# A minibinder on the strands of an archaeal histone deacetylase domain

The starting design is a 74-residue minibinder built largely of β-strands, which it pairs with strands of its target, a histone deacetylase domain-containing protein from a Methanosarcinales archaeon. Nothing here is measured: structures and binding effects alike are computational predictions.

Target sequence: MHTQEMGTLDVHSEWKDVKVLNPMAGNNKDYIKEIENYIHDIRYVDIVGVSAGFDSYKKDMGKKLTTFDFYLIGRLIKKFTKRMGHGRRFAILEGGYYLPDLGKNVLAFCQGFE

Starting design: MIVLSESPDRSPVELRQDDDEVVIEIPRRGLVFEFPREPVIRARRDGLVVLVVTLSGDPDSPASRARVRVRRRR

This is the structural model for those sequences.
Amino acid sequence: MHTQEMGTLDVHSEWKDVKVLNPMAGNNKDYIKEIENYIHDIRYVDIVGVSAGFDSYKKDMGKKLTTFDFYLIGRLIKKFTKRMGHGRRFAILEGGYYLPDLGKNVLAFCQGFE
Amino acid sequence: MIVLSESPDRSPVELRQDDDEVVIEIPRRGLVFEFPREPVIRARRDGLVVLVVTLSGDPDSPASRARVRVRRRR
């Protein structure tokens, strides 16, 4: 059995009942659309985990997401898990080096996700 | 990154918490999610919500090295 390390969340690529989405889109709208499209047709999952990297912020290294996008992503995942009938979700709040806005970005994500 | 535990039918999900570990288990799938100590856990009527805070601004901080480990139970 092999472990594939992806940031702070360890997953095994040979496990077919554990799916991983790592959105690759280069702009914020397509990034969020990629998430929406991926979860749209899923019938059921037991739990959702999010490795939420705040360095994807437009003023941070990733140069992509707005503060509101963090809220939208959190809300998307919350709604998805509620549609599954259980609401089970976890997140790892990590990264983020543009300190002036880090607090508001984290708050935005949590407001959508909690 | 988004990780999904996909299954064809509903499985019981168990939360176990003691002095040294916080763990979510899906016994019918043999899956175990091991959390670092002191995750934030919310009430079940809003769903099971677990937040692991590794934000420090300092990559050398112990918080920056925290992991959620997903493993297969034997």

The binder's first strand runs between two target segments, making backbone hydrogen bonds along Asp17 to Leu21 and Asp46 to Ser51. Binder residues 48 to 55 pair with the target from Arg89 to Leu93, while binder Val68 and Val70 follow the target loop around Leu9. Binder Ile24, Phe33 and Phe35 cover a hydrophobic patch formed by target Ile47 and Phe90.

## Around the hydrophobic patch

Does changing binder valine 68 to leucine make the association with the target less stable?

Prediction: No, stability is about the same. Val68 packs against target Leu9 and Ile92 and makes backbone hydrogen bonds to Thr8 and Asp10. Leucine gives up that loop and rests on target Phe90 and Ile92. Binder Phe35 also reaches Ile92, while binder Arg42 loses its salt bridge to target Glu114. Gains and losses may cancel, and the starting design remains the running best.

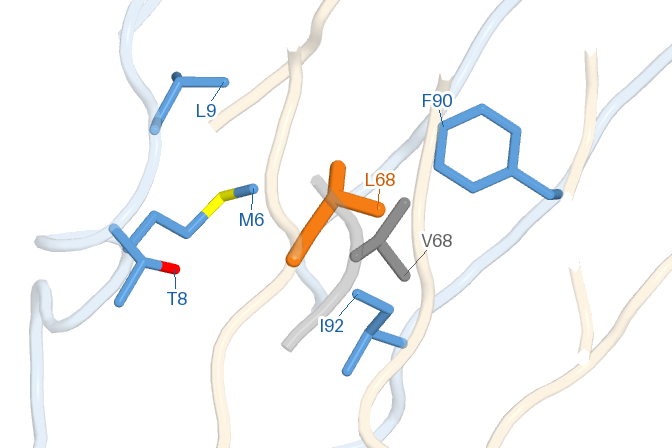
Valine 68 (gray) to leucine (orange), with target residues including Thr8, Leu9, Phe90 and Ile92 in blue. Dashes in these pictures mark polar contacts in a single prediction; the description keeps to bonds found in a majority of the models.

Is the phenylalanine 33 to isoleucine variant better, worse, or the same as the running best for binding the target?

Prediction: About the same. Isoleucine touches target Ile47 and Phe90 just as the ring does, although the salt bridge from binder Arg67 to target Glu5 disappears. A branched hydrophobic side chain appears adequate in this setting, but it offers no advantage, so Phe33 stays.

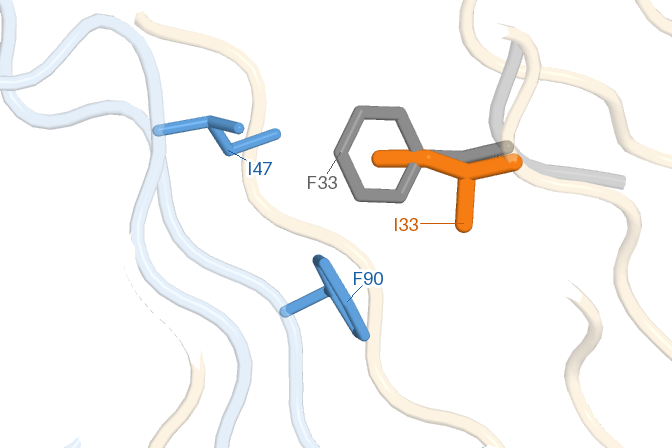
Phenylalanine 33 to isoleucine, beside target Ile47 and Phe90.

With phenylalanine 33 to leucine, does the binder become less sticky toward the target?

Prediction: Yes, less sticky. Phe33 lies against target Ile47 and Phe90, but the leucine variant cannot be placed reliably, so its contacts are unknown. Since leucine and isoleucine are isomers, their different outcomes suggest that shape matters here as well as hydrophobicity. Phe33 is retained.

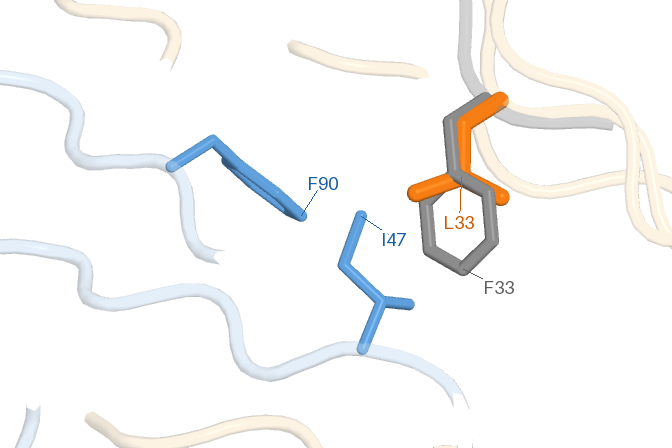
Phenylalanine 33 to leucine, with target Ile47 and Phe90.

Would you expect valine 68 to alanine to loosen this binder's hold on the target?

Prediction: No, it tightens it greatly, and this variant becomes the running best. Alanine only grazes target Thr8, Leu9 and Ile92, and valine's backbone hydrogen bonds are gone. Elsewhere, binder Ile24 gains target Phe90, and binder Gly47 forms a backbone hydrogen bond with target Arg88. Against that, binder Arg67 loses its salt bridge, and binder Arg44 approaches the similarly charged target Arg89.

The local contacts do not explain the gain. Perhaps a small side chain lets the binder settle in a way that neither valine nor leucine allows.

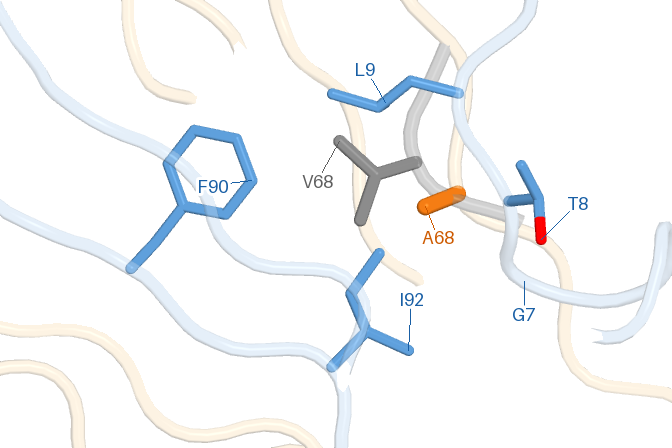
Valine 68 to alanine, near target Thr8, Leu9, Phe90 and Ile92.

Does phenylalanine 35 to methionine raise, lower, or preserve binding to the target?

Prediction: It lowers it sharply. In the running best, Phe35 sits against target Phe90 and Ile92, whereas methionine yields no trustworthy arrangement of the complex. A flat, rigid ring plausibly supports this patch better than a flexible chain can, and the ring is kept.

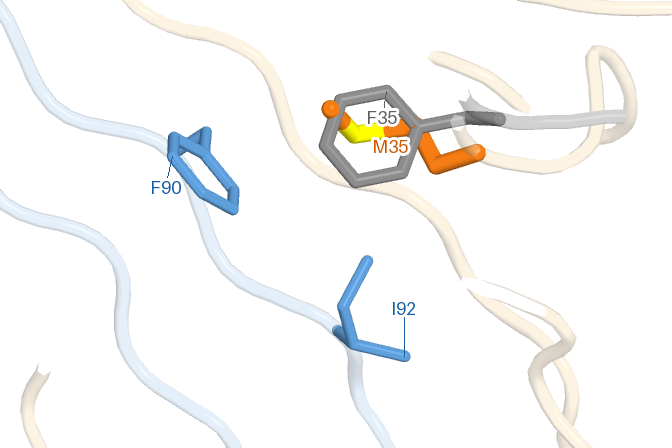
Phenylalanine 35 to methionine, with target Phe90 and Ile92.

## The loops and strands flanking the patch

Does glycine 47 to arginine in the binder make the association less stable?

Prediction: Yes, it becomes less stable. Glycine's backbone hydrogen bond to target Arg88 is lost, and arginine merely brushes target His86, Gly87 and Arg88. Binder Arg44 no longer lies close to target Arg89, but any relief of repulsion seems insufficient. The loop may need glycine's backbone freedom, or may tolerate a positive charge poorly beside Arg88. Gly47 stays.

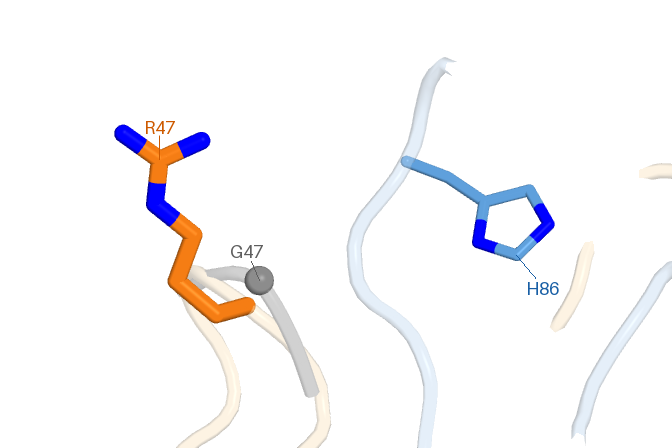
Glycine 47 to arginine, near target His86.

Is the serine 11 to leucine variant better, worse, or the same as the running best at binding?

Prediction: Far worse. Binder Ser11 sits in a loop and makes a hydrogen bond, involving backbone, with target Asp46. The leucine variant has no dependable placement from which to read contacts. A bulky nonpolar group is probably a poor neighbour for this charged part of the target, and serine remains.

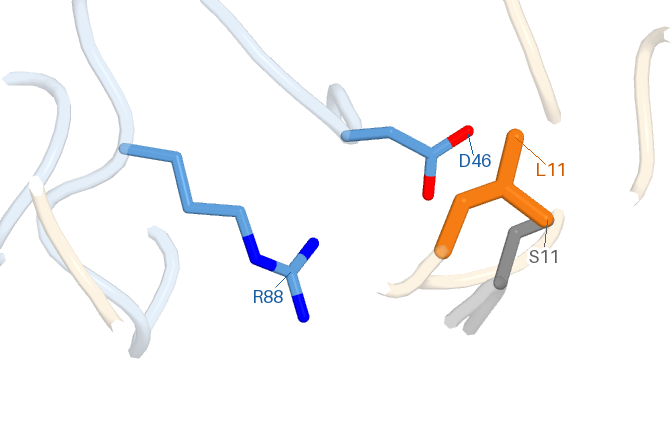
Serine 11 to leucine, with the variant laid onto the earlier design's pose beside target Asp46 and Arg88.

Now that the binder carries Ala68, does phenylalanine 33 to isoleucine make it less sticky toward the target?

Prediction: Yes, much less sticky. This time isoleucine keeps target Phe90 but loses Ile47, and binder Val70 comes off target Leu9. New contacts fail to compensate: binder Val49 meets target Phe113, binder Arg67 meets target Thr8, and binder Ala68 bonds to the backbone of target Asp10.

Phe33 stays. The same substitution is neutral in the starting design, which suggests that the fit with Ala68 depends more on the ring's reach.

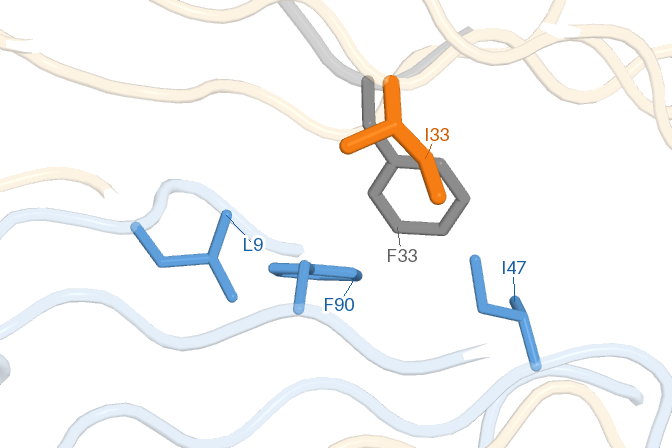
Phenylalanine 33 to isoleucine, with target Leu9, Ile47 and Phe90.

Would you expect serine 5 to valine to loosen the binder's hold?

Prediction: No, it tightens it. In the running best, Ser5 of the first strand makes a backbone hydrogen bond with target Asp46. Valine pairs with the backbones of both Asp46 and Ile47 and packs against both residues, while binder Ser11 gains a hydrogen bond to Asp46. Valine's preference for strands and its nonpolar surface may each help. It joins Ala68 in the running best.

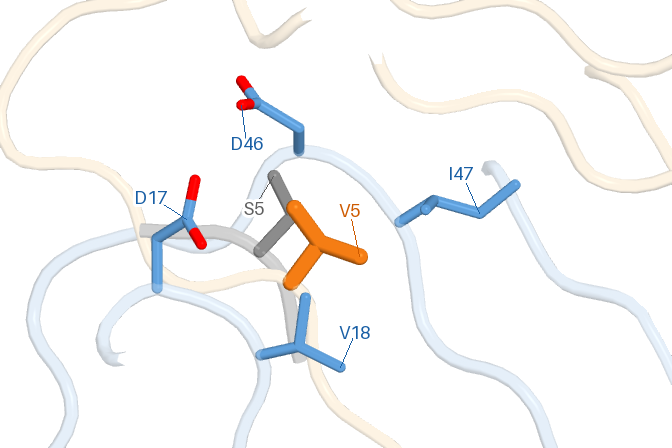
Serine 5 to valine, among target Asp17, Val18, Asp46 and Ile47.

Does leucine 4 to phenylalanine, next door on that strand, raise, lower, or preserve binding?

Prediction: It roughly preserves it. Leu4 bonds to the backbone of target Lys19 and nestles against Lys19, Tyr38, Val45 and Phe80. Phenylalanine keeps all of this and extends to target Ile39, Ile42 and Val48. The wider contact brings no clear benefit, perhaps because leucine already fills the site adequately. Leu4 is kept.

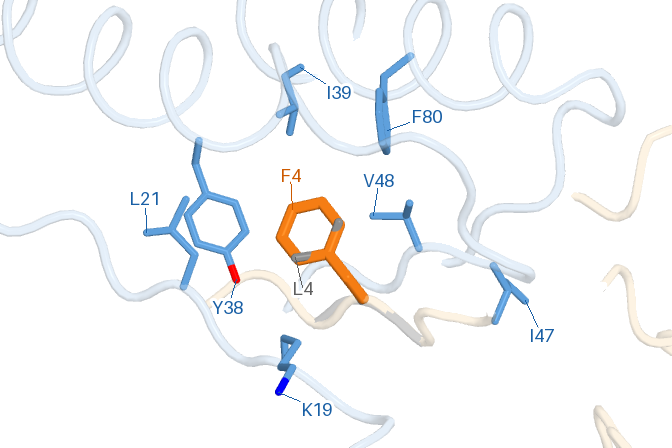
Leucine 4 to phenylalanine, with target residues including Lys19, Tyr38, Ile39, Val48 and Phe80.

## The target's C-terminal end and the binder's loops

Does valine 49 to leucine make the association less stable?

Prediction: No, it becomes more stable. Val49, on the binder's sixth strand, touches only target Arg89 in the running best. Leucine keeps that contact and reaches Phe113 and Glu114 at the end of the target's last helix. Its extra length probably buries surface that valine leaves open. Leu49 is carried forward with Val5 and Ala68.

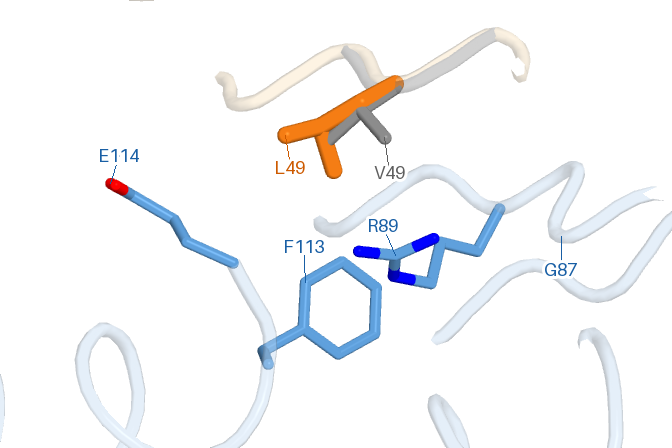
Valine 49 to leucine, near target Gly87, Arg89, Phe113 and Glu114.

Is the arginine 42 to tryptophan variant better, worse, or the same as the running best for binding?

Prediction: Worse. Arg42, on the binder's fifth strand, forms a salt bridge with target Glu114, while tryptophan finds no lasting partner. Binder Leu51 also loses Glu114, and binder Met1 loses target Asn22. Removing the charge pair is the likeliest cause, and arginine stays.

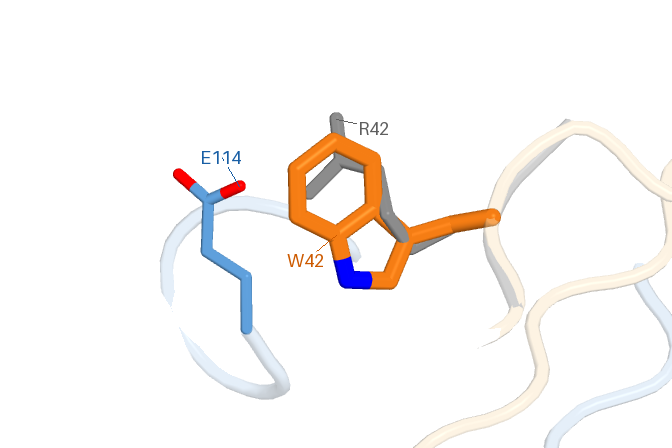
Arginine 42 to tryptophan, beside target Glu114.

With arginine 10 to proline, does the binder become less sticky?

Prediction: No, it is about equally sticky. Either residue in this binder loop leans on target Tyr44, so that contact seems not to need a positive charge. A salt bridge between binder Arg29 and target Asp17 disappears without evident cost. The running best keeps Arg10.

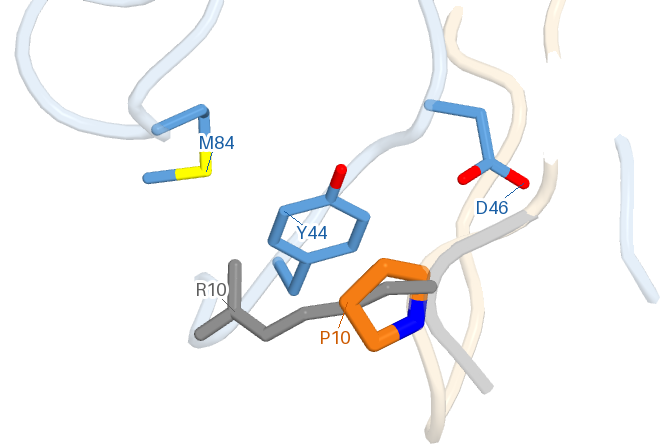
Arginine 10 to proline, with target Tyr44, Asp46 and Met84.

Would you expect changing the binder's own aspartate 46 to glycine to loosen its hold?

Prediction: No, the hold is essentially unchanged. Neither residue at this loop position makes persistent contact with the target, which may be why removing the charge matters little. The bridge from binder Arg29 to target Asp17 is again lost, and the substitution is not carried forward.

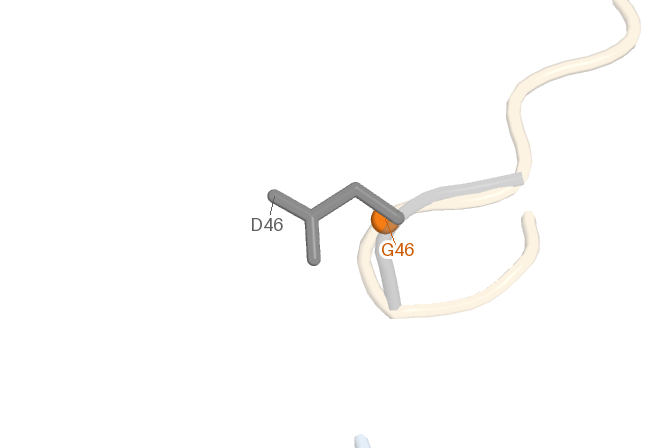
Binder aspartate 46 to glycine, with no target residue near enough to be drawn.

## The paired strands and their neighbours

Does methionine 1 to tyrosine raise, lower, or preserve binding to the target?

Prediction: It lowers it greatly. Binder Met1 fits among target Leu9, Val20, Asn22 and Ser51 and bonds to the backbone of Ser51. Tyrosine keeps most of this but trades packing against Leu9 for a hydrogen bond to its backbone. A flexible nonpolar chain may suit the space better, although so modest a change in contacts hardly explains the size of the loss. Met1 remains.

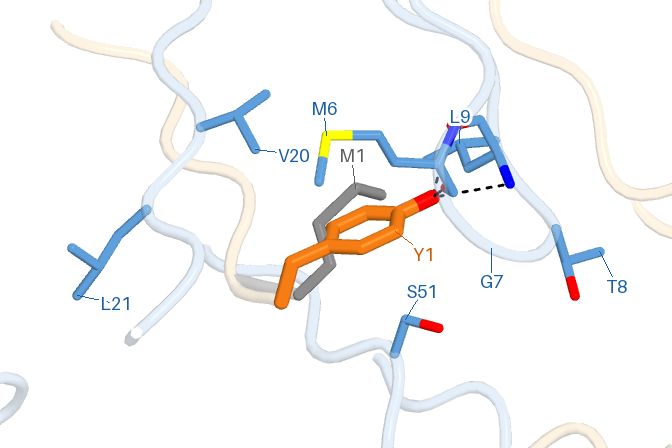
Methionine 1 to tyrosine, with target residues including Leu9, Val20, Leu21 and Ser51.

Does leucine 48 to phenylalanine make the association less stable?

Prediction: Yes, far less stable. Both residues in this binder loop rest on target Arg88 and pair with the backbone of Arg89. The ring adds target Ile47, and binder Val50 gains target Phe90, but binder Met1 loses its packing against target Val20, Asn22 and Ser51. The larger group may shift the binder at the expense of its first strand. Leu48 stays.

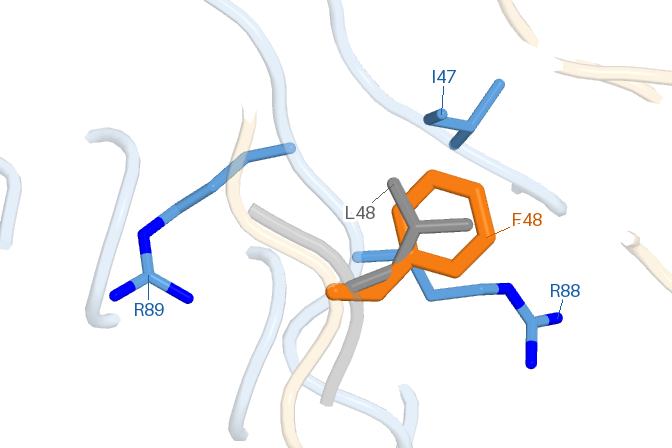
Leucine 48 to phenylalanine, beside target Ile47, Arg88 and Arg89.

Is the isoleucine 24 to asparagine variant better, worse, or the same as the running best at binding?

Prediction: Far worse. Ile24, on the binder's third strand, covers target Ile47 and Phe90. With asparagine, the binder's position is too uncertain to describe. Burying a polar amide against this hydrophobic patch would probably be costly, and isoleucine is retained.

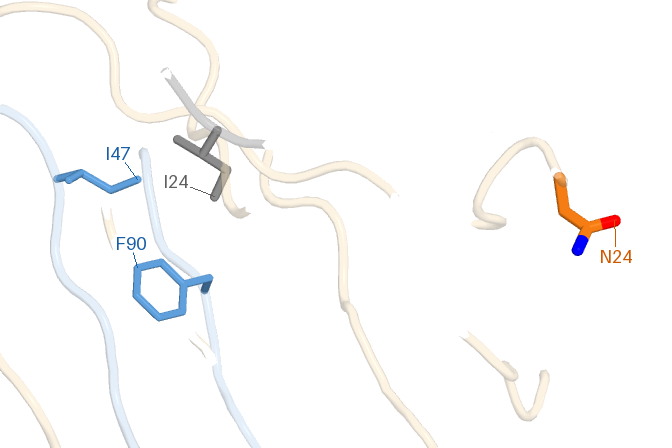
Isoleucine 24 to asparagine, with the variant laid onto the earlier design's pose beside target Ile47 and Phe90.

With valine 3 to arginine, does the binder become less sticky toward the target?

Prediction: Yes, much less sticky. Binder Val3 touches target Val11 and makes a backbone hydrogen bond with Gly49. Arginine loses both and lies against target Leu9. Binder Met1 stops packing against target Ser51 and binder Val70 leaves target Val11, though binder Ser11 gains a hydrogen bond to target Arg88. A long, charged side chain in these nonpolar surroundings probably disturbs the strand pairing. Val3 stays.

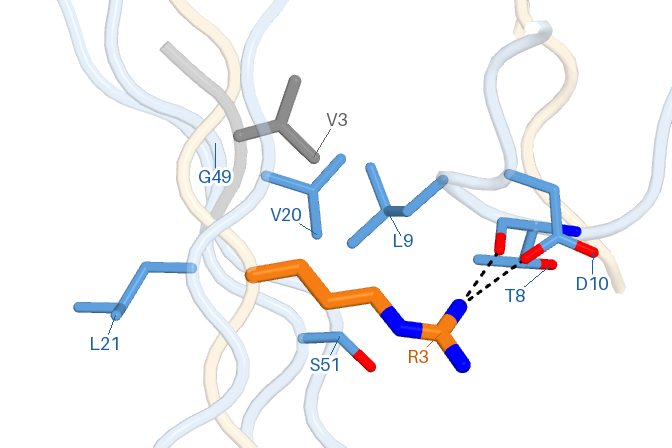
Valine 3 to arginine, with the old binder laid onto the new pose near target Leu9, Val20, Gly49 and Ser51.

## The whole interface

The best design overall combines serine 5 to valine, valine 49 to leucine and valine 68 to alanine. It is predicted to bind far better than the starting design, and its interface is modelled with confidence.

Final design: MIVLVESPDRSPVELRQDDDEVVIEIPRRGLVFEFPREPVIRARRDGLLVLVVTLSGDPDSPASRARARVRRRR

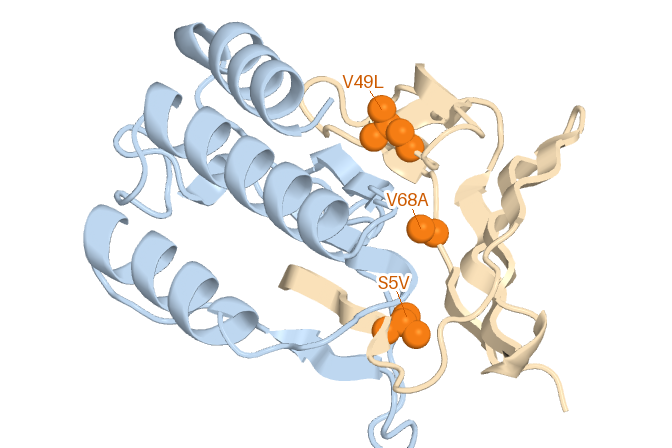
The final complex, with the target pale blue, the binder pale orange and the side chains that differ from the start as orange spheres.

The predictions favor a binder that pairs its backbone with the target's strands and supports that pairing with well-fitted nonpolar side chains. On the binder's first strand, this means methionine at 1, valine at 3 and 5, and leucine or phenylalanine at 4. Over target Ile47, Phe90 and Ile92, they favor binder Ile24, the rings of Phe33 and Phe35, and a small alanine at 68. Near the target's C-terminus, they favor leucine's reach at binder position 49 and a positive charge at 42, with Ser11, Gly47 and Leu48 kept in the binder's loops.

Binder positions 10 and 46 tolerate the substitutions tried. The predictions argue against charged or polar groups at 3 and 24, against replacing the rings at 33 and 35, and against added bulk at 1, 11, 47 and 48, even where a larger side chain finds a new contact.